Side-chain swaps in a minibinder against N-(5'-phosphoribosyl)anthranilate isomerase

The target is N-(5'-phosphoribosyl)anthranilate isomerase from Bacillales, an enzyme of tryptophan biosynthesis. Its site is a nonpolar patch of helix and neighboring loop, bordered by charged side chains. Structures and effects on binding alike come from computational prediction, not from laboratory measurement.

Target sequence: MFVKICGVKTVEAAQIAADAGTDFIGFIFAESSRKIEPEEACAIAKELPQHIKKVGVFSNQSEADIIRTAALAGLDYIQLHGQESAEFASRMPLPVIKAFSIESSADFTKLVNYPADYYLVDLPKNPKSAERAKTLDWNALADASLPFEKIILAGGLTADNVAEAIQVVKPFGVDVASGVETDGVKDEQKIRAFVLQAKQSTTETRNE

Starting binder, 65 residues: MSAEERRLYEQYFRYFRRNIRRFIGFSEDELRRDEFYRELRRARRESGSSSFVDTFLDALEELVR

The predicted pose of the binder on its target:
């Protein structure tokens, strides 16, 4: 099970995540309370083992800005979290993670037709209904015709629920940001517990 | 994008990433004399408007502003 810790802002948090067995570390360059500058991300990345993949998160930013930031920060992946077109994604110089906010089954059609290396499925930031779901409907996702070998499951994940999410959805990986924070700051014990629960959670492997 | 265009694009990105720290210190005159910048401008003239060539030109010009 691949694990992504997103919204990392400090060397300390990144090193804890790496030591816990995280596969992907996410740096947010879009507008967010977790936003970091490219030079800061570069300094953090230098303190990580080379096998840790660095993901830059962008939203509706120019190709030139993304290319400059990816070069400065030493990124391995580009995560597009806005309304970027398939053509825009095809012009990225690195592998692409495309994030989709899922409110209904209609959003699945957009996902399967989008050319990306991985699909991150997430809760909407500003839901169309007044209802505020804590997590995605994992049973509905599991019943959909999705490319689960490319799915990174996000949305309200914590150490307490990630094992169930993995058993139901059987994704390629899982992503967490706020679920490993205390008062908006990355929490060592929550990071370690999340990664442990995700890595110990196994689905039956395919017969090969 | 063709397979040949993709390979050239990735080659330019690898060079850009390797050298970006050097470009940050450039004046506009130093940028204009730089061989990579001049290659990009020549490529734009020869092929017309290519989106990835323009992207690197924009990125370089923004670094020195």
């Amino acid at each position: 099970m691949f694990v992504k810790i997103c919204g990392v802002k400090t060397v300390e948090a990144a090193q804890i995540a790496a030591d816990a067995g995280t596969d992907f570390i996410g740096f947010i360059f879009a507008e967010s309370s977790r936003k970091i500058e490219p030079e800061e991300a570069c300094a953090i990345a230098k303190e990580l083992p080379q096998h840790i993949k660095k993901v830059g998160v962008f939203s509706n930013q120019s190709e030139a800005d993304i290319i400059r930031t990816a070069a400065l920060a030493g990124l391995d992946y580009i995560q597009l979290h806005g309304q970027e077109s398939a053509e825009f994604a095809s012009r990225m110089p690195l592998p692409v993670i495309k994030a989709f906010s899922i409110e209904s089954s209609a959003d699945f059609t957009k996902l399967v037709n989008y050319p990306a290396d991985y699909y991150l499925v997430d809760l909407p930031k500003n839901p169309k209904s007044a209802e505020r779901a804590k997590t995605l409907d994992w049973n509905a996702l599991a019943d959909a015709s999705l490319p689960f070998e490319k799915i990174i499951l996000a949305g309200g994940l914590t150490a307490d629920n990630v094992a169930e999410a993995i058993q139901v959805v059987k994704p390629f990986g899982v992503d967490v940001a706020s679920g490993v924070e205390t008062d908006g700051v990355k929490d060592e014990q929550k990071i370690r517990a999340f990664v442990l629960q995700a890595k110990q959670s196994t689905t039956e492997t395919r017969n090969e | 994008m063709s397979a040949e265009e993709r390979r050239l694009y990735e080659q330019y990105f690898r060079y850009f990433r390797r050298n970006i720290r050097r470009f940050i210190g450039f004046s506009e005159d130093e940028l204009r004399r730089d061989e990579f910048y001049r290659e990009l401008r020549r490529a734009r003239r020869e092929s017309g408007s290519s989106s990835f060539v323009d992207t690197f030109l924009d990125a370089l010009e923004e670094l020195v502003r």

The binder's first helix lays Tyr9, Phe13, Phe16 and Ile20 across target Ile67, Ala71, Leu72 and Pro93, while binder Arg6 and Arg21 hydrogen-bond to the target backbone at either end. Its fourth helix meets target Glu63, Ala64, Ile67 and Arg68. Each candidate applies several swaps to the running best, initially this starting binder, and is compared with it. Swaps carry forward only when a candidate becomes the running best.

The first candidate, Phe13His, Phe16Val and Ile24Tyr, ranks far worse. Both binder phenylalanines cover target Ile67 and Ala71, so a polar ring and a short branch plausibly leave the patch poorly covered. The candidate cannot be placed reliably, leaving its own contacts unknown.

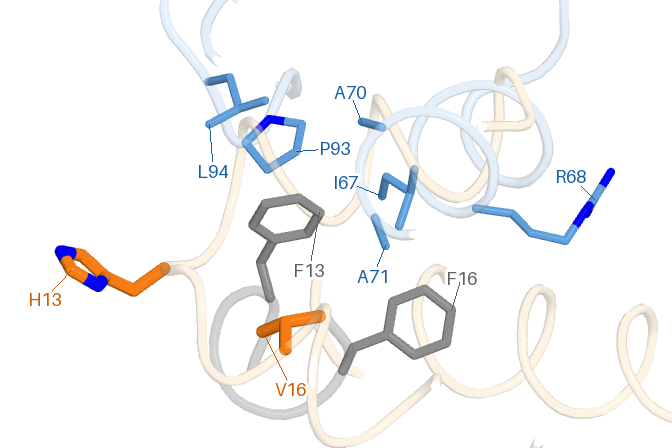
Phe13His and Phe16Val are overlaid on the earlier pose near target Ile67 and Ala71, with old side chains gray, new ones orange and target residues blue. In every panel, a dashed line is a polar contact in that particular model; the text counts only contacts that most of the models share.

Combining Tyr9Trp, Arg21Leu, Ile24Phe and Leu63Gln is predicted to weaken binding greatly. No dependable arrangement emerges. Tryptophan may fit poorly where binder Tyr9 lies against target Arg91, Met92 and Pro93, and a leucine side chain cannot reproduce the hydrogen bond from binder Arg21 to the backbone of target Leu72.

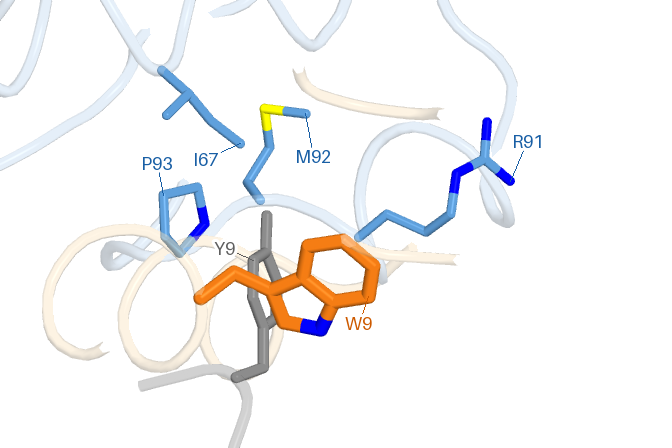
Tyr9Trp is overlaid on the earlier pose beside target Ile67, Arg91, Met92 and Pro93.

Ile20Val, Arg41Glu, Thr55Phe and Asp58Glu together are expected to hurt binding badly. Binder Thr55, in the fourth helix, hydrogen-bonds to target Glu63, which a bulky nonpolar ring cannot do. That is one possible cause, but the new complex is too uncertain to inspect.

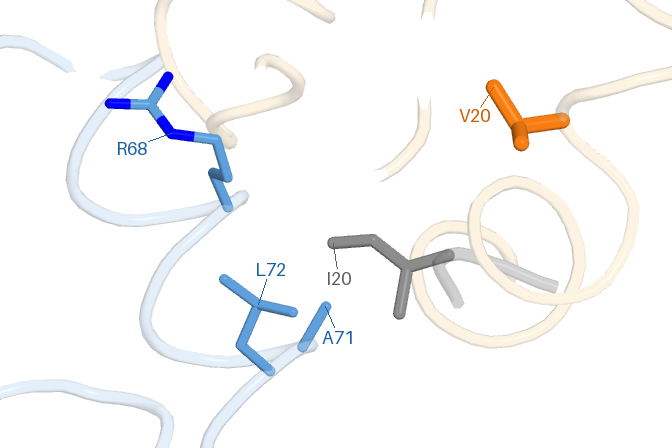
Ile20Val is overlaid on the earlier pose near target Arg68, Ala71 and Leu72.

The candidate with Tyr9Phe, Ile20Val, Asp29Glu and Asp58Glu ranks better and becomes the running best. Binder Phe9 loses the hydrogen bond to the backbone of target Arg91 but keeps the ring's packing. The smaller Val20 retains target Ala71 and Leu72 while releasing Arg68, the longer Glu58 settles against target Ala64, and Glu29 stays off the interface. No swap can be credited alone. Since Val20 and Glu58 are tolerated here, suspicion for the previous result falls on Thr55Phe or Arg41Glu.

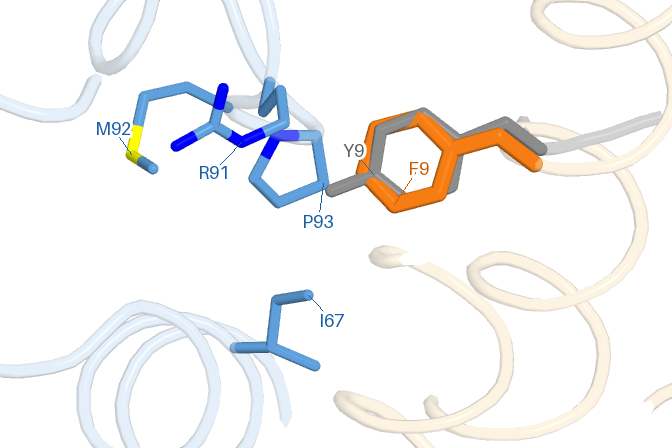
Tyr9Phe is shown with target Ile67, Arg91, Met92 and Pro93.

Ser2Thr, Arg21Phe and Ser49Gly are expected to reduce affinity sharply. In the running best, binder Arg21 forms a salt bridge with target Glu39 as well as its bond to Leu72. Phenylalanine makes neither and rests on target Lys46. The binder shifts, and its Arg6 loses the backbone of target Ser90 and Met92. The other swaps lie in loops without target contacts, making Arg21Phe the likeliest cause.

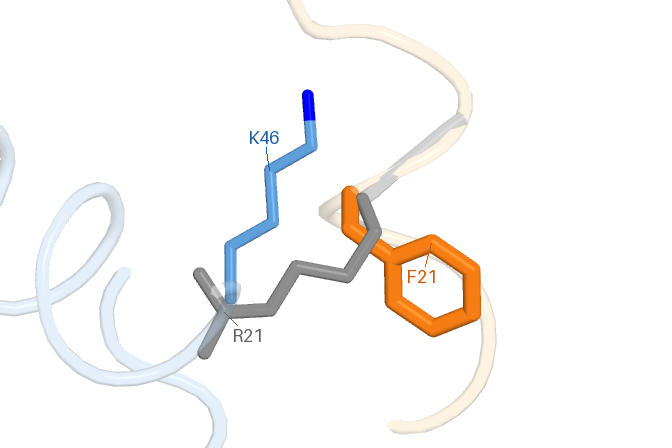
Arg21Phe appears beside target Lys46, with the old binder overlaid on the new pose.

With Phe9Tyr, Ile24Arg and Glu58Asp, the design ranks worse. Binder Tyr9 hydrogen-bonds to target Glu63 and the Arg91 backbone, and Arg24 pairs with target Glu39, while the shorter Asp58 only grazes target Ala64. The added polar contacts may not repay the cost of shedding bound water.

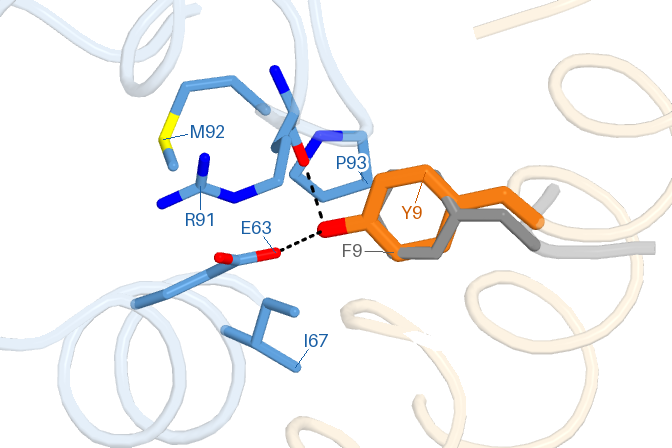
Phe9Tyr is shown among target Glu63, Ile67, Arg91, Met92 and Pro93.

Arg6Ser, Phe16Met, Val20Thr and Leu63Met are predicted to impair binding severely. The short Ser6 gives up the bonds to target Ser90 and Met92. Binder Met16 keeps only target Ala71, and both it and Met63 leave target Arg68. The binder slides, and new hydrogen bonds, including one from Thr20 to the backbone of target Ala71, apparently do not compensate.

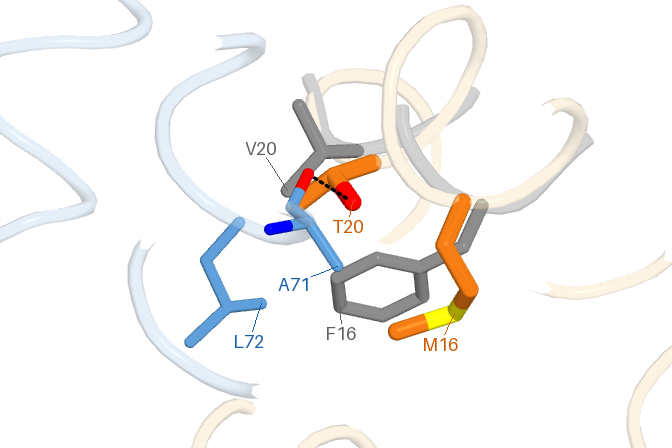
Val20Thr and Phe16Met appear near target Ala71 and Leu72, with the old binder overlaid on the new pose.

Ala3Pro, Phe26Leu and Thr55Asp are predicted to strengthen binding, and all three enter the running best. Binder Thr55 lies against target Glu63, Ala64 and Ile67; Asp55 keeps only Glu63 of these but adds a salt bridge to target Arg91. Elsewhere, binder Leu63 gains target Leu72, and binder Glu62 loses its salt bridge to target Arg68. The new ion pair may outweigh repulsion from Glu63, although the other two swaps, which make no lasting target contact, could act through the fold.

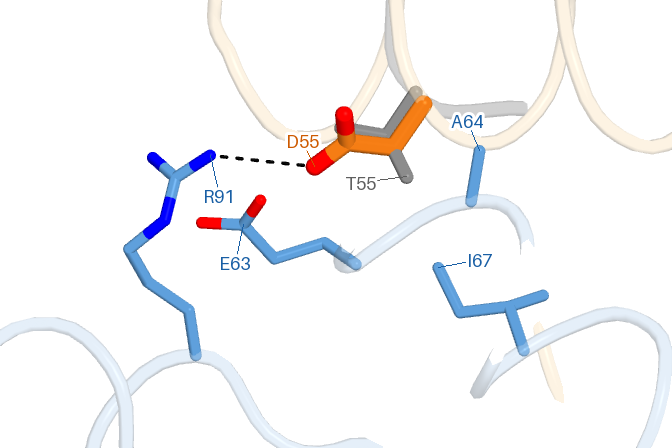
Thr55Asp is shown with target Glu63, Ala64, Ile67 and Arg91.

A candidate carrying Arg21Phe, Ile24Ala, Ser51Arg and Asp55Phe ranks far worse. The hydrogen bond to target Leu72 and the salt bridge to target Arg91 both disappear. In the displaced binder, Phe21 meets target Cys42, Ala45 and Lys46, and Phe55 meets target Ile67, Arg68 and Ala71. This new packing seems a poor substitute for polar contacts that help position the helices.

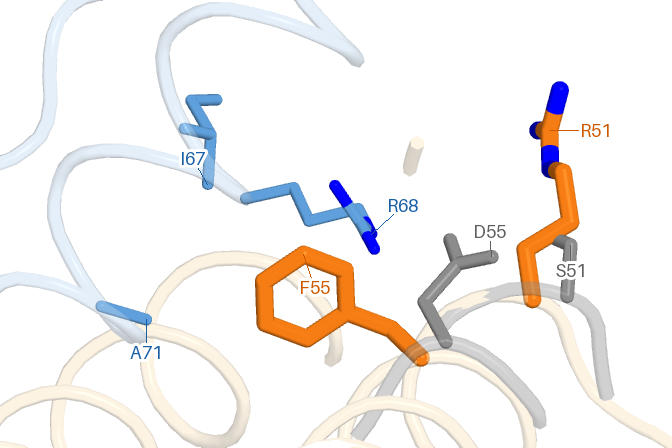
Asp55Phe and Ser51Arg appear with target Ile67, Arg68 and Ala71, the old binder overlaid on the new pose.

Ser2Thr, Tyr12Phe and Tyr37Trp are expected to hurt binding greatly. None of the original residues touches the target consistently, and the candidate finds no reliable placement. The contacts do not explain this result.

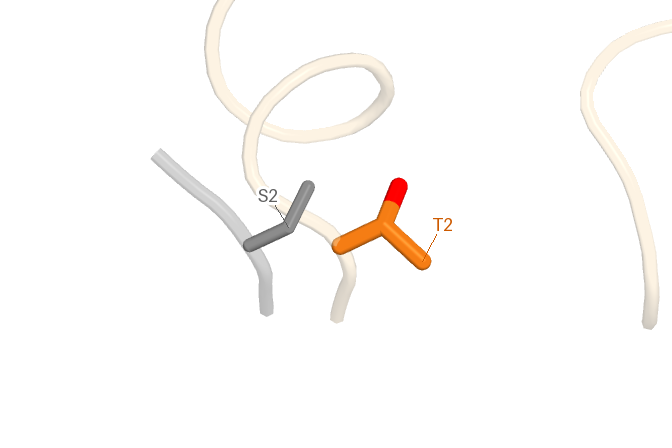
Ser2Thr is overlaid on the earlier pose, with no target residue close enough to draw.

The set Met1His, Phe13Met, Phe52Tyr and Ala59Tyr ranks far worse. Binder Phe13 spans the target's helix and loop, from Ile67 to Leu94, and binder Ala59 sits against target Ala64. Losing the central ring or crowding that small contact could be responsible, but no trustworthy complex is available to distinguish them.

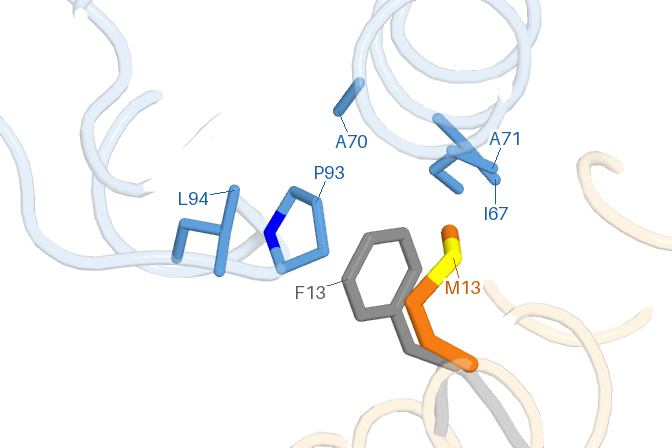
Phe13Met is overlaid on the earlier pose among target Ile67, Ala70, Ala71, Pro93 and Leu94.

Gln11Ala, Ser47Arg and Gly48Pro leave predicted binding about the same, so the running best stands. These positions make no sustained target contact before or after, which fits their tolerance of quite different chemistry.

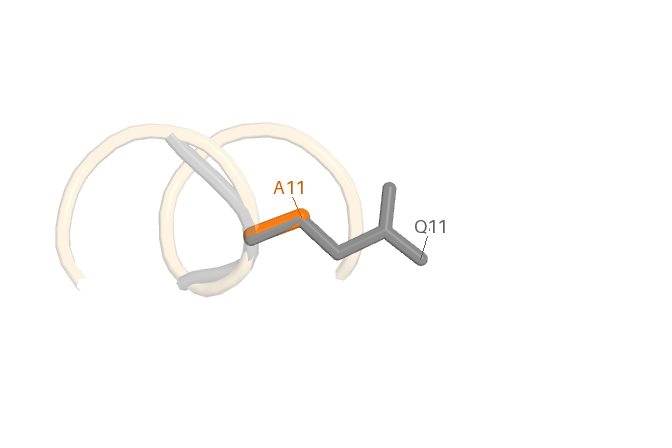
Gln11Ala is shown with no target residue in drawing range.

Phe9Met, Val20Ile, Ala59Leu and Glu62Arg are expected to reduce affinity. Binder Met9 loses target Ile67, and Ile20 loses target Ala71. The larger Leu59 reaches target Ile67 and Arg68, while Arg62 turns from target Arg68 to pair with Asp65. Binder Phe16 and Leu63 also part from Arg68, suggesting that the new contacts come at the expense of existing packing.

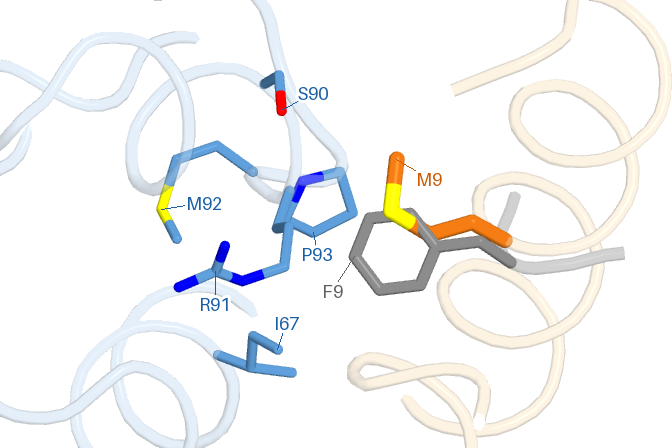
Phe9Met is shown with target Ile67, Ser90, Arg91, Met92 and Pro93.

Introducing Arg17Trp, Arg21Ala and Asp55Pro is predicted to weaken binding drastically. The swaps put a bulky ring where binder Arg17 meets target Ala71 and remove the polar links to target Leu72 and Arg91. Proline may also distort the fourth helix. With the binder's position uncertain, these causes cannot be separated.

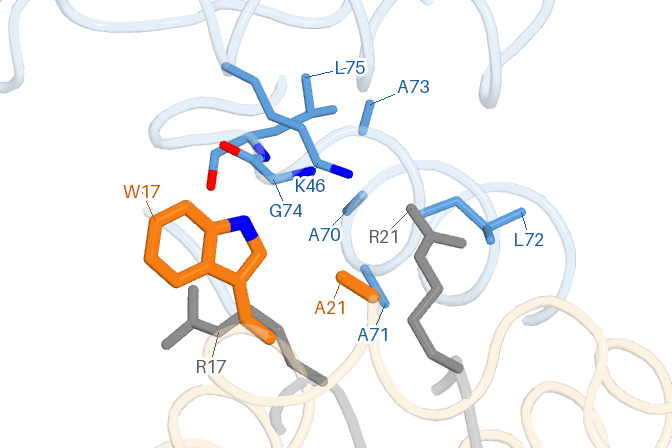
Arg17Trp and Arg21Ala are shown near target Lys46 and the stretch from Ala70 to Leu75.

The candidate with Phe13Leu, Phe56Tyr and Leu63Gln ranks far worse. The binder docks differently: Leu13 only brushes the target around Leu94, Tyr56 leaves target Ile67, and Gln63 leaves target Arg68 and Leu72. Shrinking the central side chain while making two others more polar probably undermines the nonpolar face.

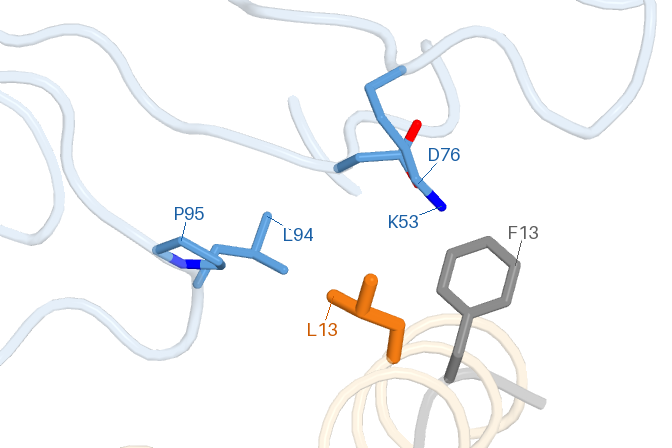
Phe13Leu appears near target Lys53, Asp76, Leu94 and Pro95, with the old binder overlaid on the new pose.

Glu10Asp, Arg21Phe, Glu28Met and Asp55His are predicted to impair binding. Binder Phe21 trades the bond to target Leu72 for contact with Cys42. His55 hydrogen-bonds to target Glu63 but forfeits the salt bridge to Arg91, which also loses contact with binder Phe9. The other swaps lie off the interface, so the missing polar links are again plausible causes.

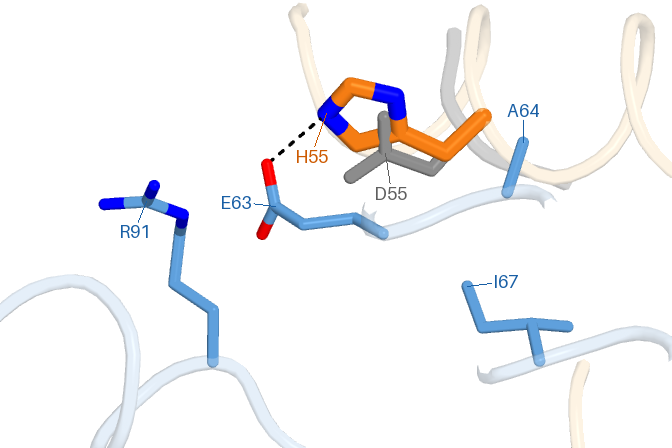
Asp55His is shown with target Glu63, Ala64, Ile67 and Arg91.

Together, Phe16Met, Glu58Phe and Ala59Leu are expected to reduce affinity steeply. Binder Met16 merely skims target Ala71, where the ring also covered Ile67 and Arg68. Both Phe58 and Leu59 abandon target Ala64, the latter for Arg68, and binder Phe13 loses target Ile67. As in the earlier Phe16Met candidate, a flexible chain seems unable to replace the broad ring.

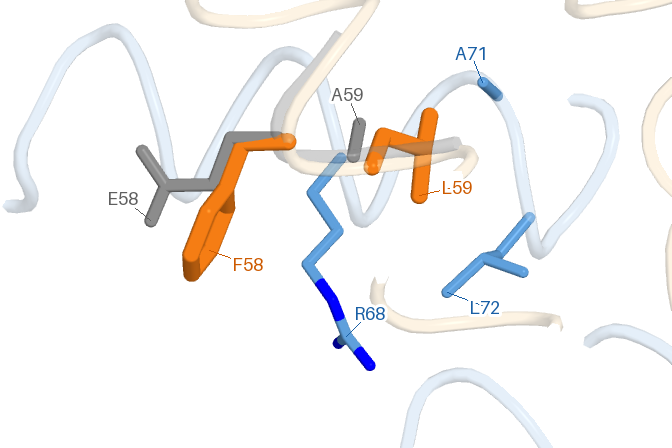
Ala59Leu and Glu58Phe appear near target Arg68, Ala71 and Leu72, with the old binder overlaid on the new pose.

With Phe9His, Phe56Glu and Glu62Ile, the design ranks far worse. Binder His9 hydrogen-bonds to the backbone of target Arg91 but no longer covers Ile67 or Met92. Binder Glu56 and Ile62 retain target Ile67 and Arg68, respectively, yet the chemistry looks less suitable: a carboxylate now faces a hydrocarbon, and the arginine loses an acidic neighbor.

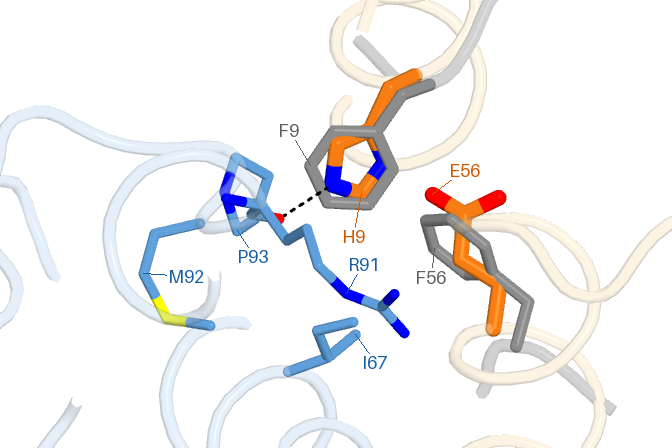
Phe9His and Phe56Glu are shown with target Ile67, Arg91, Met92 and Pro93.

The best design overall carries Ala3Pro, Tyr9Phe, Ile20Val, Phe26Leu, Asp29Glu, Thr55Asp and Asp58Glu. It ranks better than the starting binder, and its interface is predicted with confidence.

Final sequence: MSPEERRLFEQYFRYFRRNVRRFIGLSEEELRRDEFYRELRRARRESGSSSFVDDFLEALEELVR

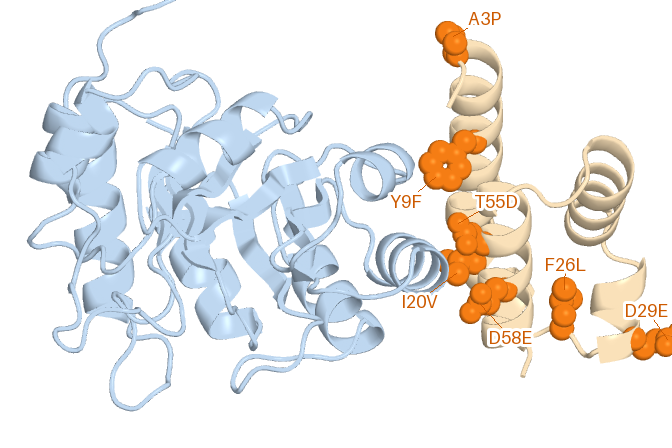
The whole final complex shows the target in pale blue, the binder in pale orange and side chains that differ from the start as orange spheres.

For this target, the predictions favor an aromatic center held between polar anchors. Phenylalanines at binder positions 9, 13 and 16 cover the patch around target Ile67, Ala71 and Pro93, supported by the binder's nonpolar Val20, Phe56 and Leu63. Binder Arg6 and Arg21 supply long hydrogen-bond donors to the target backbone at either end. Along the fourth helix, the favored pattern is aspartate at 55 facing target Arg91, glutamate at 58 and a small alanine at 59 against target Ala64, and glutamate at 62 beside target Arg68.

The predictions disfavor smaller or more polar replacements for the central rings, removal of either anchoring arginine, and bulky side chains at 55 or 59. Because every candidate combines several swaps, these preferences remain inferences, but they favor preserving the existing packing and anchors over adding contacts that displace them.